Biochemist: What is the target, and where does the binder sit?

Structural biologist: It is a bacterial protein of the MGMT family. The binder, a nanobody, is modelled against a mostly helical patch with aromatic and basic side chains, bordered by loops. All structures and binding effects here come from computation, not measurement.

Biochemist: The target sequence is MYSLNLKRKGNCFEEVYKVVRNIPEGKVMTYGQISRILGISPRTVGWALHSNKDPVNVPCHRVVNKDGRIAPGYVFGGQGEQRMKLISEGIEFIDDCHVNKSFIVC

The starting nanobody, numbered sequentially along its chain, is EVQLVESGGGLVQPGGSLRLSCAASGGTLSDDSMGWFRQAPGKEREFVAAIDWDDGETAYADSVKGRFTISADNSKNTAYLQMNSLKPEDTAVYYCAKFDGAEVSDWGQGTLVTVSS

Co-folded model of the target and the binder:
Amino acid sequence: MYSLNLKRKGNCFEEVYKVVRNIPEGKVMTYGQISRILGISPRTVGWALHSNKDPVNVPCHRVVNKDGRIAPGYVFGGQGEQRMKLISEGIEFIDDCHVNKSFIVC
Amino acid sequence: EVQLVESGGGLVQPGGSLRLSCAASGGTLSDDSMGWFRQAPGKEREFVAAIDWDDGETAYADSVKGRFTISADNSKNTAYLQMNSLKPEDTAVYYCAKFDGAEVSDWGQGTLVTVSS
Repeated sequence: MYSLNLKRKGNCFEEVYKVVRNIPEGKVMTYGQISRILGISPRTVGWALHSNKDPVNVPCHRVVNKDGRIAPGYVFGGQGEQRMKLISEGIEFIDDCHVNKSFIVC
Repeated sequence: EVQLVESGGGLVQPGGSLRLSCAASGGTLSDDSMGWFRQAPGKEREFVAAIDWDDGETAYADSVKGRFTISADNSKNTAYLQMNSLKPEDTAVYYCAKFDGAEVSDWGQGTLVTVSS
């Protein structure tokens, strides 16, 4: 059973950003992976990513859903901008909005 | 698809208060979370506050903590943002948003809040 102490603090956004900073260029991570690493809900991960004010140093464009889908409402320029950033980093897509799952970190 | 309608924006003096409402139709808010965002002219849209409908957990941007309070009324399918001690830098178009898991699925049209002397 995972510890409940982290959710009592009410300020876990910085912990999300620490995980996201470490996603390598050319890879992606899922909301669920971040949720499991930190022991917080995927909803809270989503809130944190939408609150990110430093997209250069916190590469939230490297976060996708469990199917590899990029965000429909990516806050730093829309879904097309997220797609272009990922392509420039070497990510391959299987259709307009899903990355090849081989790019999801283990 | 959910339609979100914001109301309660307007002109207020610094130090004043406003209460925004976000009513949902064509679906339910109570199966996920929702939040408020704002966008000042020439700036990016920024997160303001969010609430989880199931357990009432909330989060706030640092710039509004202690001044703004998000709440929800499941019986009215409506979320609220109480804004107290308003400052000129709070001037923006305020948007409500419905989350589907970690991502925003629906946005409202926005309501303008102007804080000026």

What holds them together?

Structural biologist: Target W47 is central, touched by nanobody S33, A50, D52, A59 and F99. Target R43 forms a salt bridge with nanobody D52, while target Y31 and H50 meet CDR3.

Biochemist: The first mutation is F99R in CDR3, where the phenylalanine rests against target W47 and H50. Does it leave predicted binding intact?

Structural biologist: No, it impairs it, and no reliable pose emerges. In this design, arginine apparently cannot make up for the lost aromatic packing.

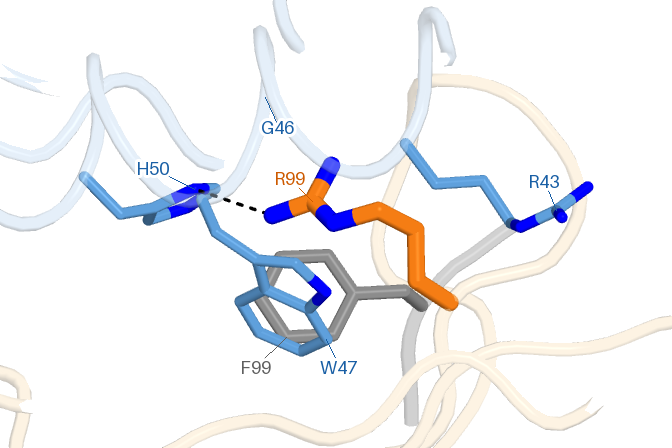
F99R in gray (old side chain) and orange (new), with target R43, G46, W47 and H50 in blue. The close-ups each come from a single predicted structure, whose polar contacts are dashed; the text follows the consensus of the predictions, so the two can differ.

Biochemist: V104, also in CDR3, lies against target H50. How does V104G look for binding?

Structural biologist: Poor; predicted binding deteriorates and the placement becomes uncertain. Glycine removes the contacting side chain and may loosen the loop.

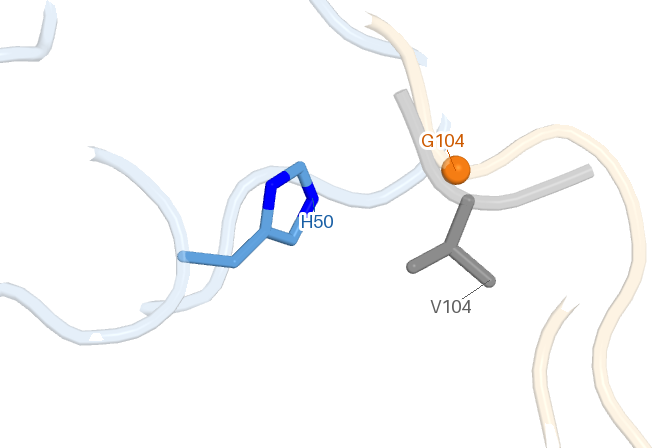
V104G with target H50.

Biochemist: F99L puts leucine in place of the ring that meets target W47 and H50. Does it compromise binding relative to the working design?

Structural biologist: Yes, by prediction it does, leaving no dependable pose. Being hydrophobic seems insufficient here, perhaps because branched leucine fits the aromatic surface poorly.

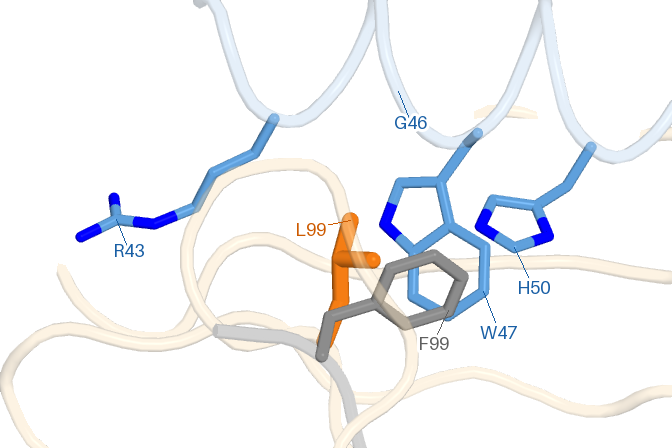
F99L with target R43, G46, W47 and H50.

Biochemist: I51 in CDR2 only grazes target W47. Does I51D preserve binding?

Structural biologist: No, predicted binding falls sharply, and the model cannot settle on a complex. So faint a contact doesn't explain that. This position usually faces the nanobody core, where a charge could disturb the fold.

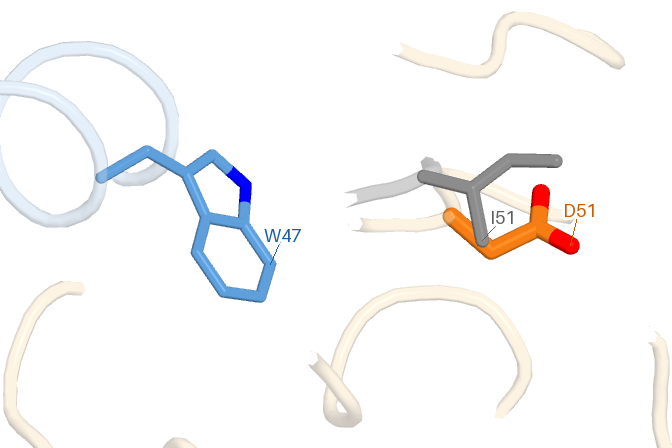
I51D with target W47.

Biochemist: Its neighbour A50 sits against target W47. How does A50W look?

Structural biologist: Very poor, with a large predicted loss and no trustworthy pose. The small alanine probably leaves room for the target's tryptophan that a bulky ring would fill.

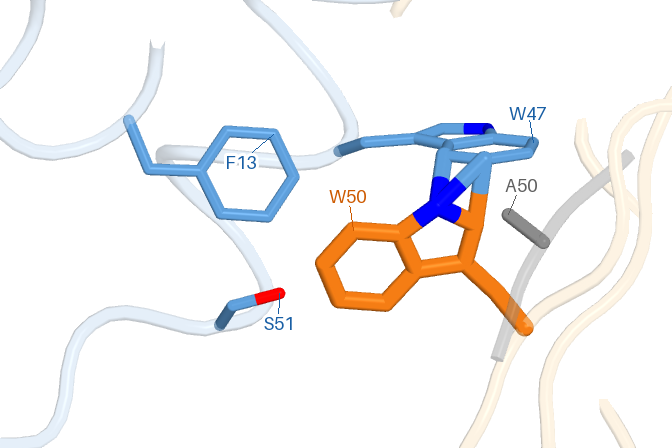
A50W with target F13, W47 and S51.

Biochemist: D52 in CDR2 contacts target W47 and makes that salt bridge to R43. Does D52E compromise binding?

Structural biologist: Yes, the prediction is worse and the docking unclear. The charge is unchanged, so the extra methylene may misplace the carboxylate.

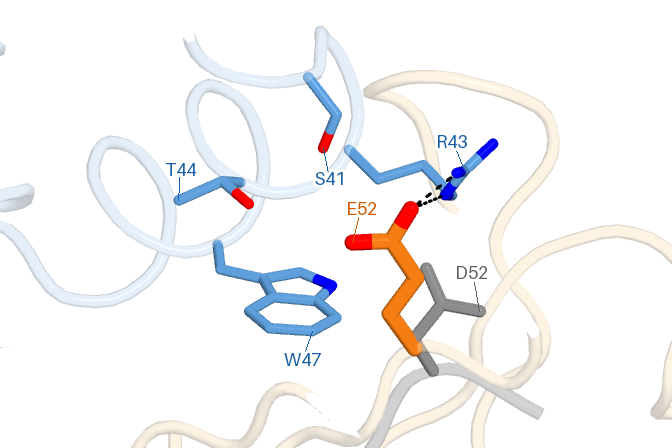
D52E with target S41, R43, T44 and W47.

Biochemist: A102 in CDR3 leans on target Y31. Is binding intact after A102G?

Structural biologist: No, it is predicted to weaken, with no clear pose. Glycine offers the tyrosine no side chain and probably makes the loop floppier.

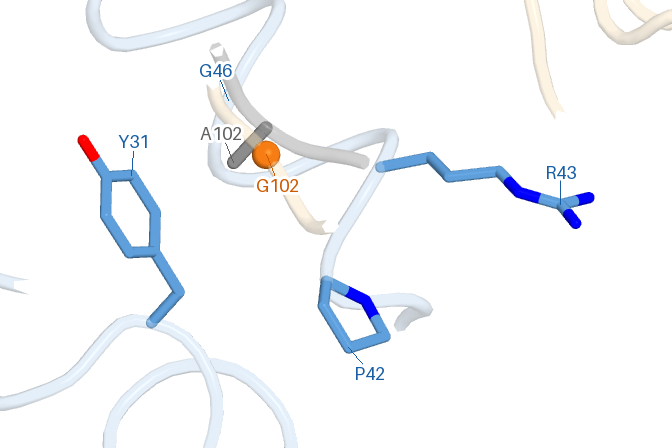
A102G with target Y31, P42, R43 and G46.

Biochemist: Next come D32Y in CDR1 and G101E in CDR3 together. Both original residues just brush target R43. How does the pair look?

Structural biologist: Promising: predicted binding improves, and this becomes the working design. Both new residues still only brush target R43, so their contacts don't explain the gain, and this design alone cannot apportion it.

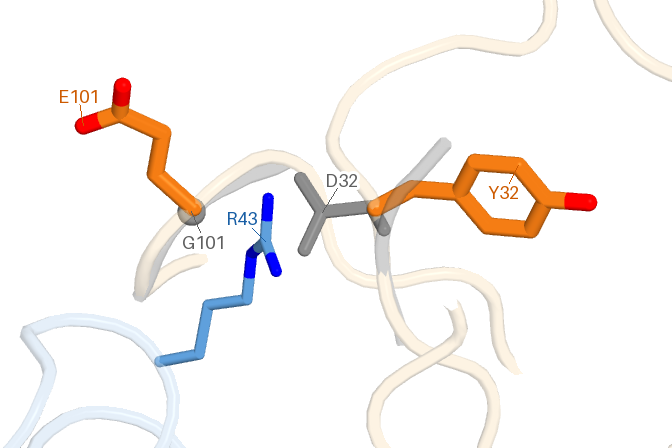
D32Y and G101E with target R43.

Biochemist: Now A102D replaces the alanine against target Y31. Does it compromise binding relative to the new working design?

Structural biologist: Yes, severely in the prediction, and no convincing pose remains. As the loop currently sits, the carboxylate may lack a compensating partner.

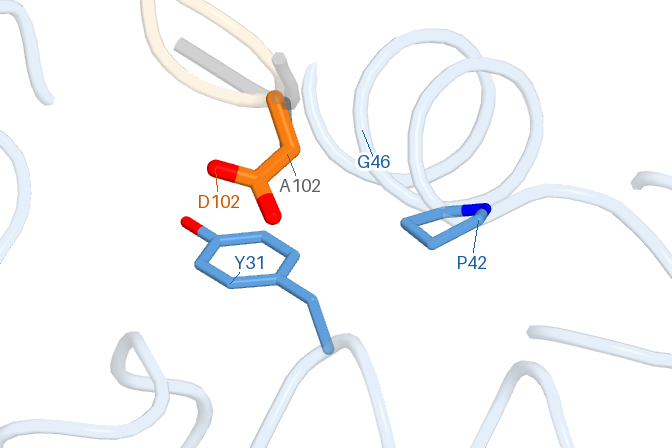
A102D with target Y31, P42 and G46.

Biochemist: Y32D reverts the tyrosine that skims target R43. Does that leave binding intact?

Structural biologist: Yes, predicted binding is essentially untouched. The aspartate skims the same arginine, although nanobody D54 loses a salt bridge to it and nanobody E103 loses contact with target A71. This suggests G101E supplied most of the pair's gain. The working design keeps Y32.

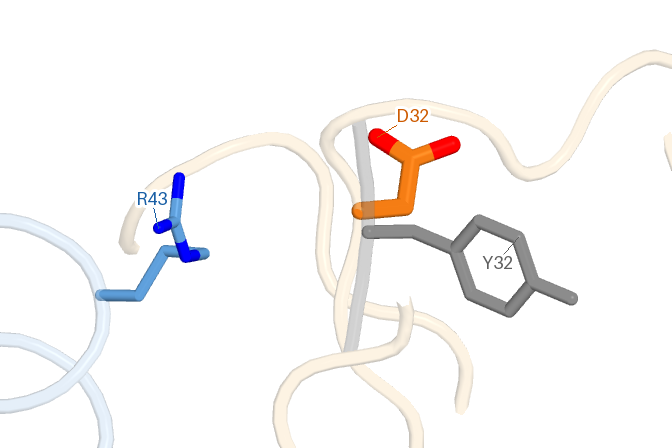
Y32D with target R43.

Biochemist: F99R returns, now alongside Y32 and E101, again replacing the ring against target W47 and H50. How does it look?

Structural biologist: Promising: computed binding improves, and R99 is carried forward. It lies against target G46 and W47 and hydrogen-bonds to the G46 backbone.

The pose shifts too. Nanobody S33 gains packing with target R43, nanobody F37 with target W47, and nanobody D52 hydrogen-bonds to target S41. Lost are nanobody D31's backbone hydrogen bond to target R43, nanobody E46's salt bridge to target K53, and nanobody F47's contact with target S51. Since this mutation failed earlier, it evidently depends on Y32, E101 or both; perhaps the glutamate offsets its charge.

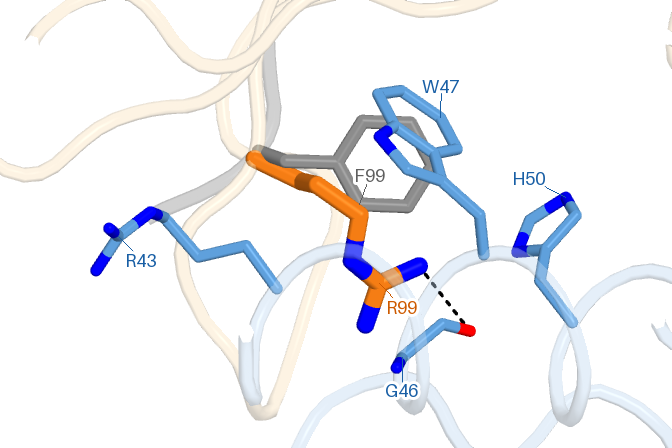
F99R with target R43, G46, W47 and H50.

Biochemist: E57 in CDR2 touches target I40 and S41, hydrogen-bonding to T44 and the S41 backbone. Does E57L compromise binding?

Structural biologist: Yes, it is predicted to. Leucine keeps only the contact with target I40, and the missing hydrogen bonds are the likely cost.

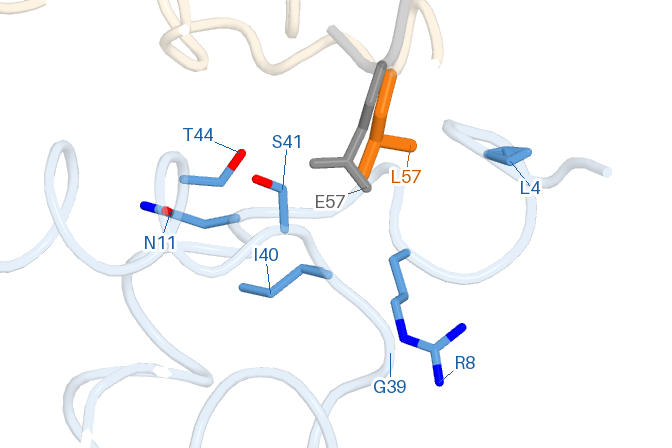
E57L with target I40, S41, T44 and nearby residues.

Biochemist: R99L replaces the arginine that meets target G46 and W47. Does binding survive intact?

Structural biologist: No, the predicted loss is large and the pose unresolved. Leucine cannot donate the hydrogen bond to the target backbone, and it now appears a poor substitute for both phenylalanine and arginine.

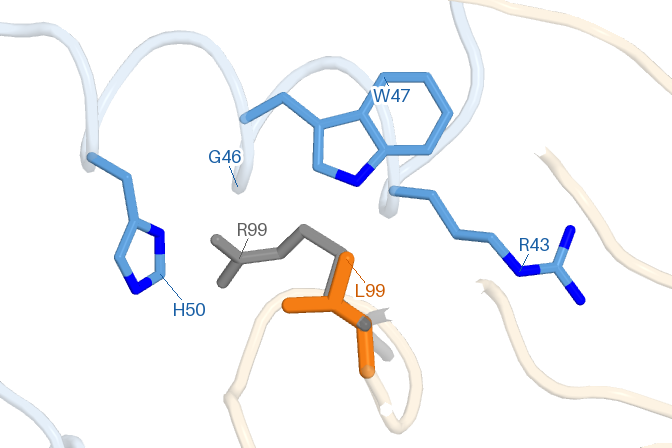
R99L with target R43, G46, W47 and H50.

Biochemist: E101 now nestles against target Y31 and P42. How does E101H look?

Structural biologist: Very poor; modelled binding deteriorates greatly, without a credible pose. The ring may fit badly, or the negative charge may be needed near the target's basic residues and nanobody R99.

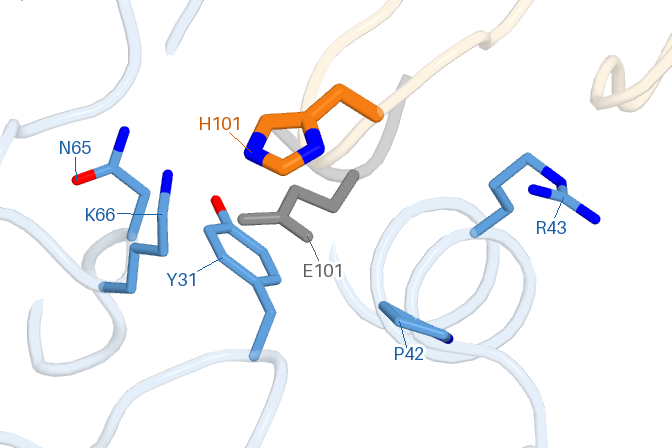
E101H with target Y31, P42, R43, N65 and K66.

Biochemist: Y32 still has only a glancing contact with target R43. Does Y32W compromise binding?

Structural biologist: Yes, the prediction worsens. Tryptophan is just as peripheral, and nanobody V104 even gains contact with target W47, so the contacts offer no explanation. The extra bulk might disturb CDR1.

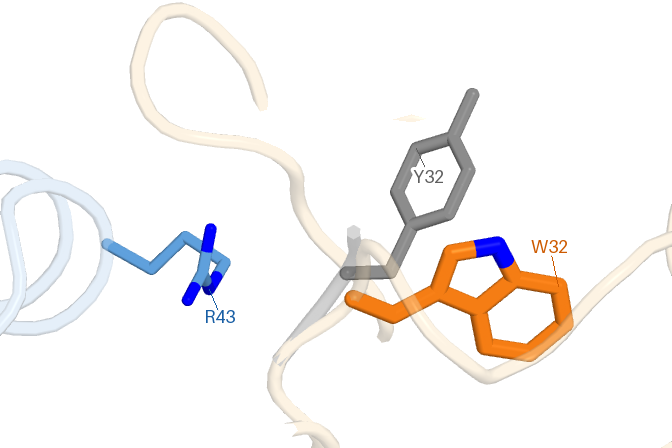
Y32W with target R43.

Biochemist: A102D comes up again, with R99 present and the alanine still against target Y31. Does it leave binding intact?

Structural biologist: Yes, and it improves the prediction, so D102 joins the working design. It packs against target Y31 and N65, hydrogen-bonds to N65 and forms a salt bridge with R69. Nanobody E103 also pairs with that arginine. Only F99R separates this from the earlier A102D design, so the shifted pose probably brings those partners within reach.

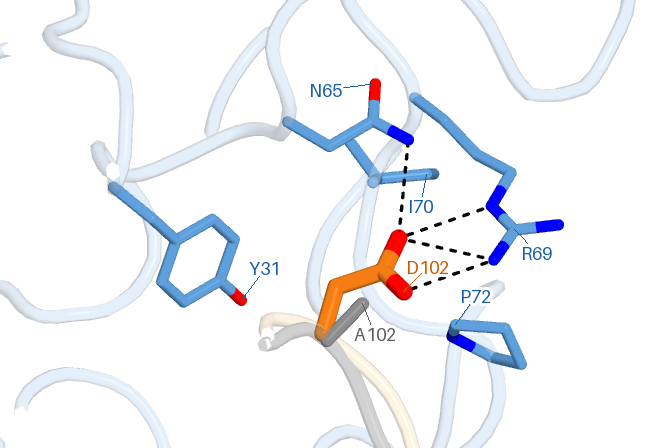
A102D with target Y31, N65, R69, I70 and P72.

Biochemist: S33 in CDR1 fits against target R43 and W47, hydrogen-bonding to the tryptophan. How does S33Y look?

Structural biologist: Very poor: predicted binding drops steeply, and the nanobody cannot be placed reliably. There is probably no room for a ring between those target side chains.

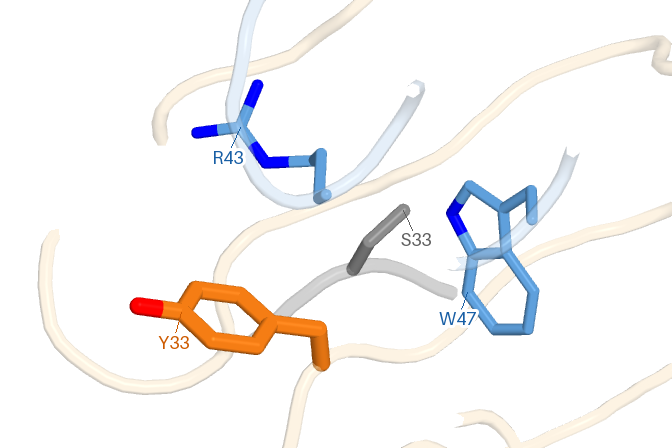
S33Y with target R43 and W47.

Biochemist: S33A trims that same serine, together with M34I, whose methionine hardly reaches target W47. Do they compromise binding?

Structural biologist: No, the design matches the working one in the prediction, and neither mutation is kept. Alanine retains the packing on target R43 and W47 without the hydrogen bond, and isoleucine remains marginal. Small size seems more important than the hydroxyl, although the paired mutations could mask each other.

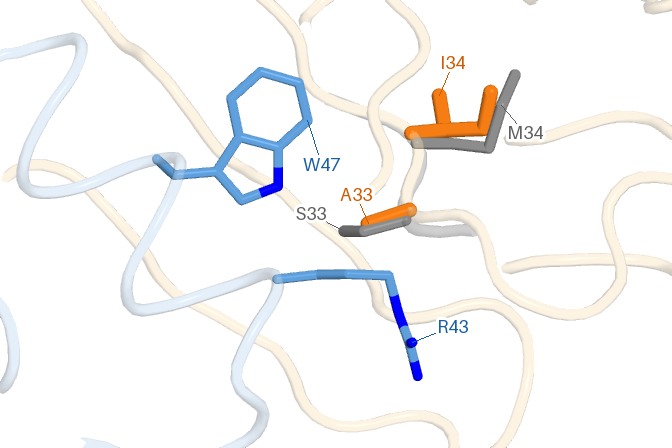
S33A and M34I with target R43 and W47.

Biochemist: S33R alters that serine again, alongside D52E, whose aspartate hydrogen-bonds to target S41 and pairs with R43. Is binding intact?

Structural biologist: No, it is expected to be far weaker, and no firm pose is found. Arginine could crowd and repel target R43, and D52E was already unfavorable alone, so the blame cannot be divided.

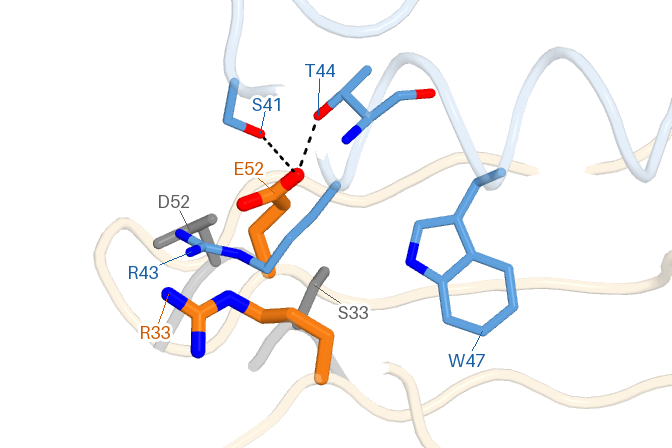
S33R and D52E with target S41, R43, T44 and W47.

Biochemist: Which design is best overall?

Structural biologist: The one carrying D32Y, F99R, G101E and A102D. Its predicted binding is far better than the start's, though confidence in the interface is only moderate. Its sequence is EVQLVESGGGLVQPGGSLRLSCAASGGTLSDYSMGWFRQAPGKEREFVAAIDWDDGETAYADSVKGRFTISADNSKNTAYLQMNSLKPEDTAVYYCAKRDEDEVSDWGQGTLVTVSS

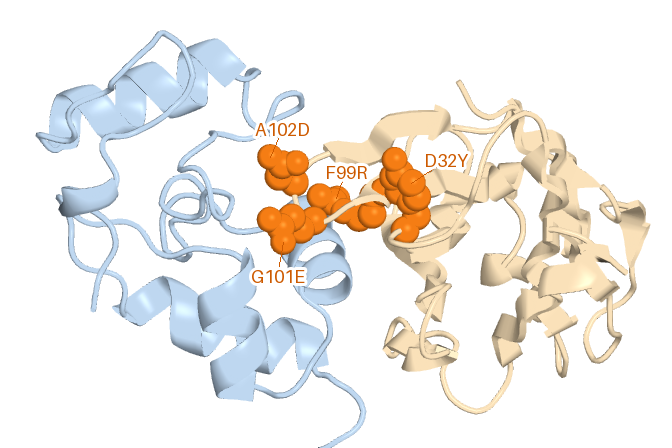
The final complex, with the target in pale blue, the nanobody in pale orange and the mutated side chains as orange spheres.

Biochemist: So what does this target want from a binder?

Structural biologist: The predictions favor a close fit around target W47, with small nanobody residues at 33 and 50 and the framework rings F37 and F47 alongside. In CDR2, they favor a short acid at 52 for target R43, and glutamate at 57 for hydrogen bonds to target S41 and T44.

In CDR3, they favor arginine at 99 reaching the target G46 backbone, followed by acids at 101 to 103 facing target Y31, N65 and R69. These choices appear interdependent: R99 helps only after the mutations at 32 and 101, and D102 only after R99.

They argue against bulk at nanobody positions 33 and 50, tryptophan at 32, aspartate at 51, glutamate at 52, leucine at 57 or 99, histidine at 101, and glycine at 102 or 104.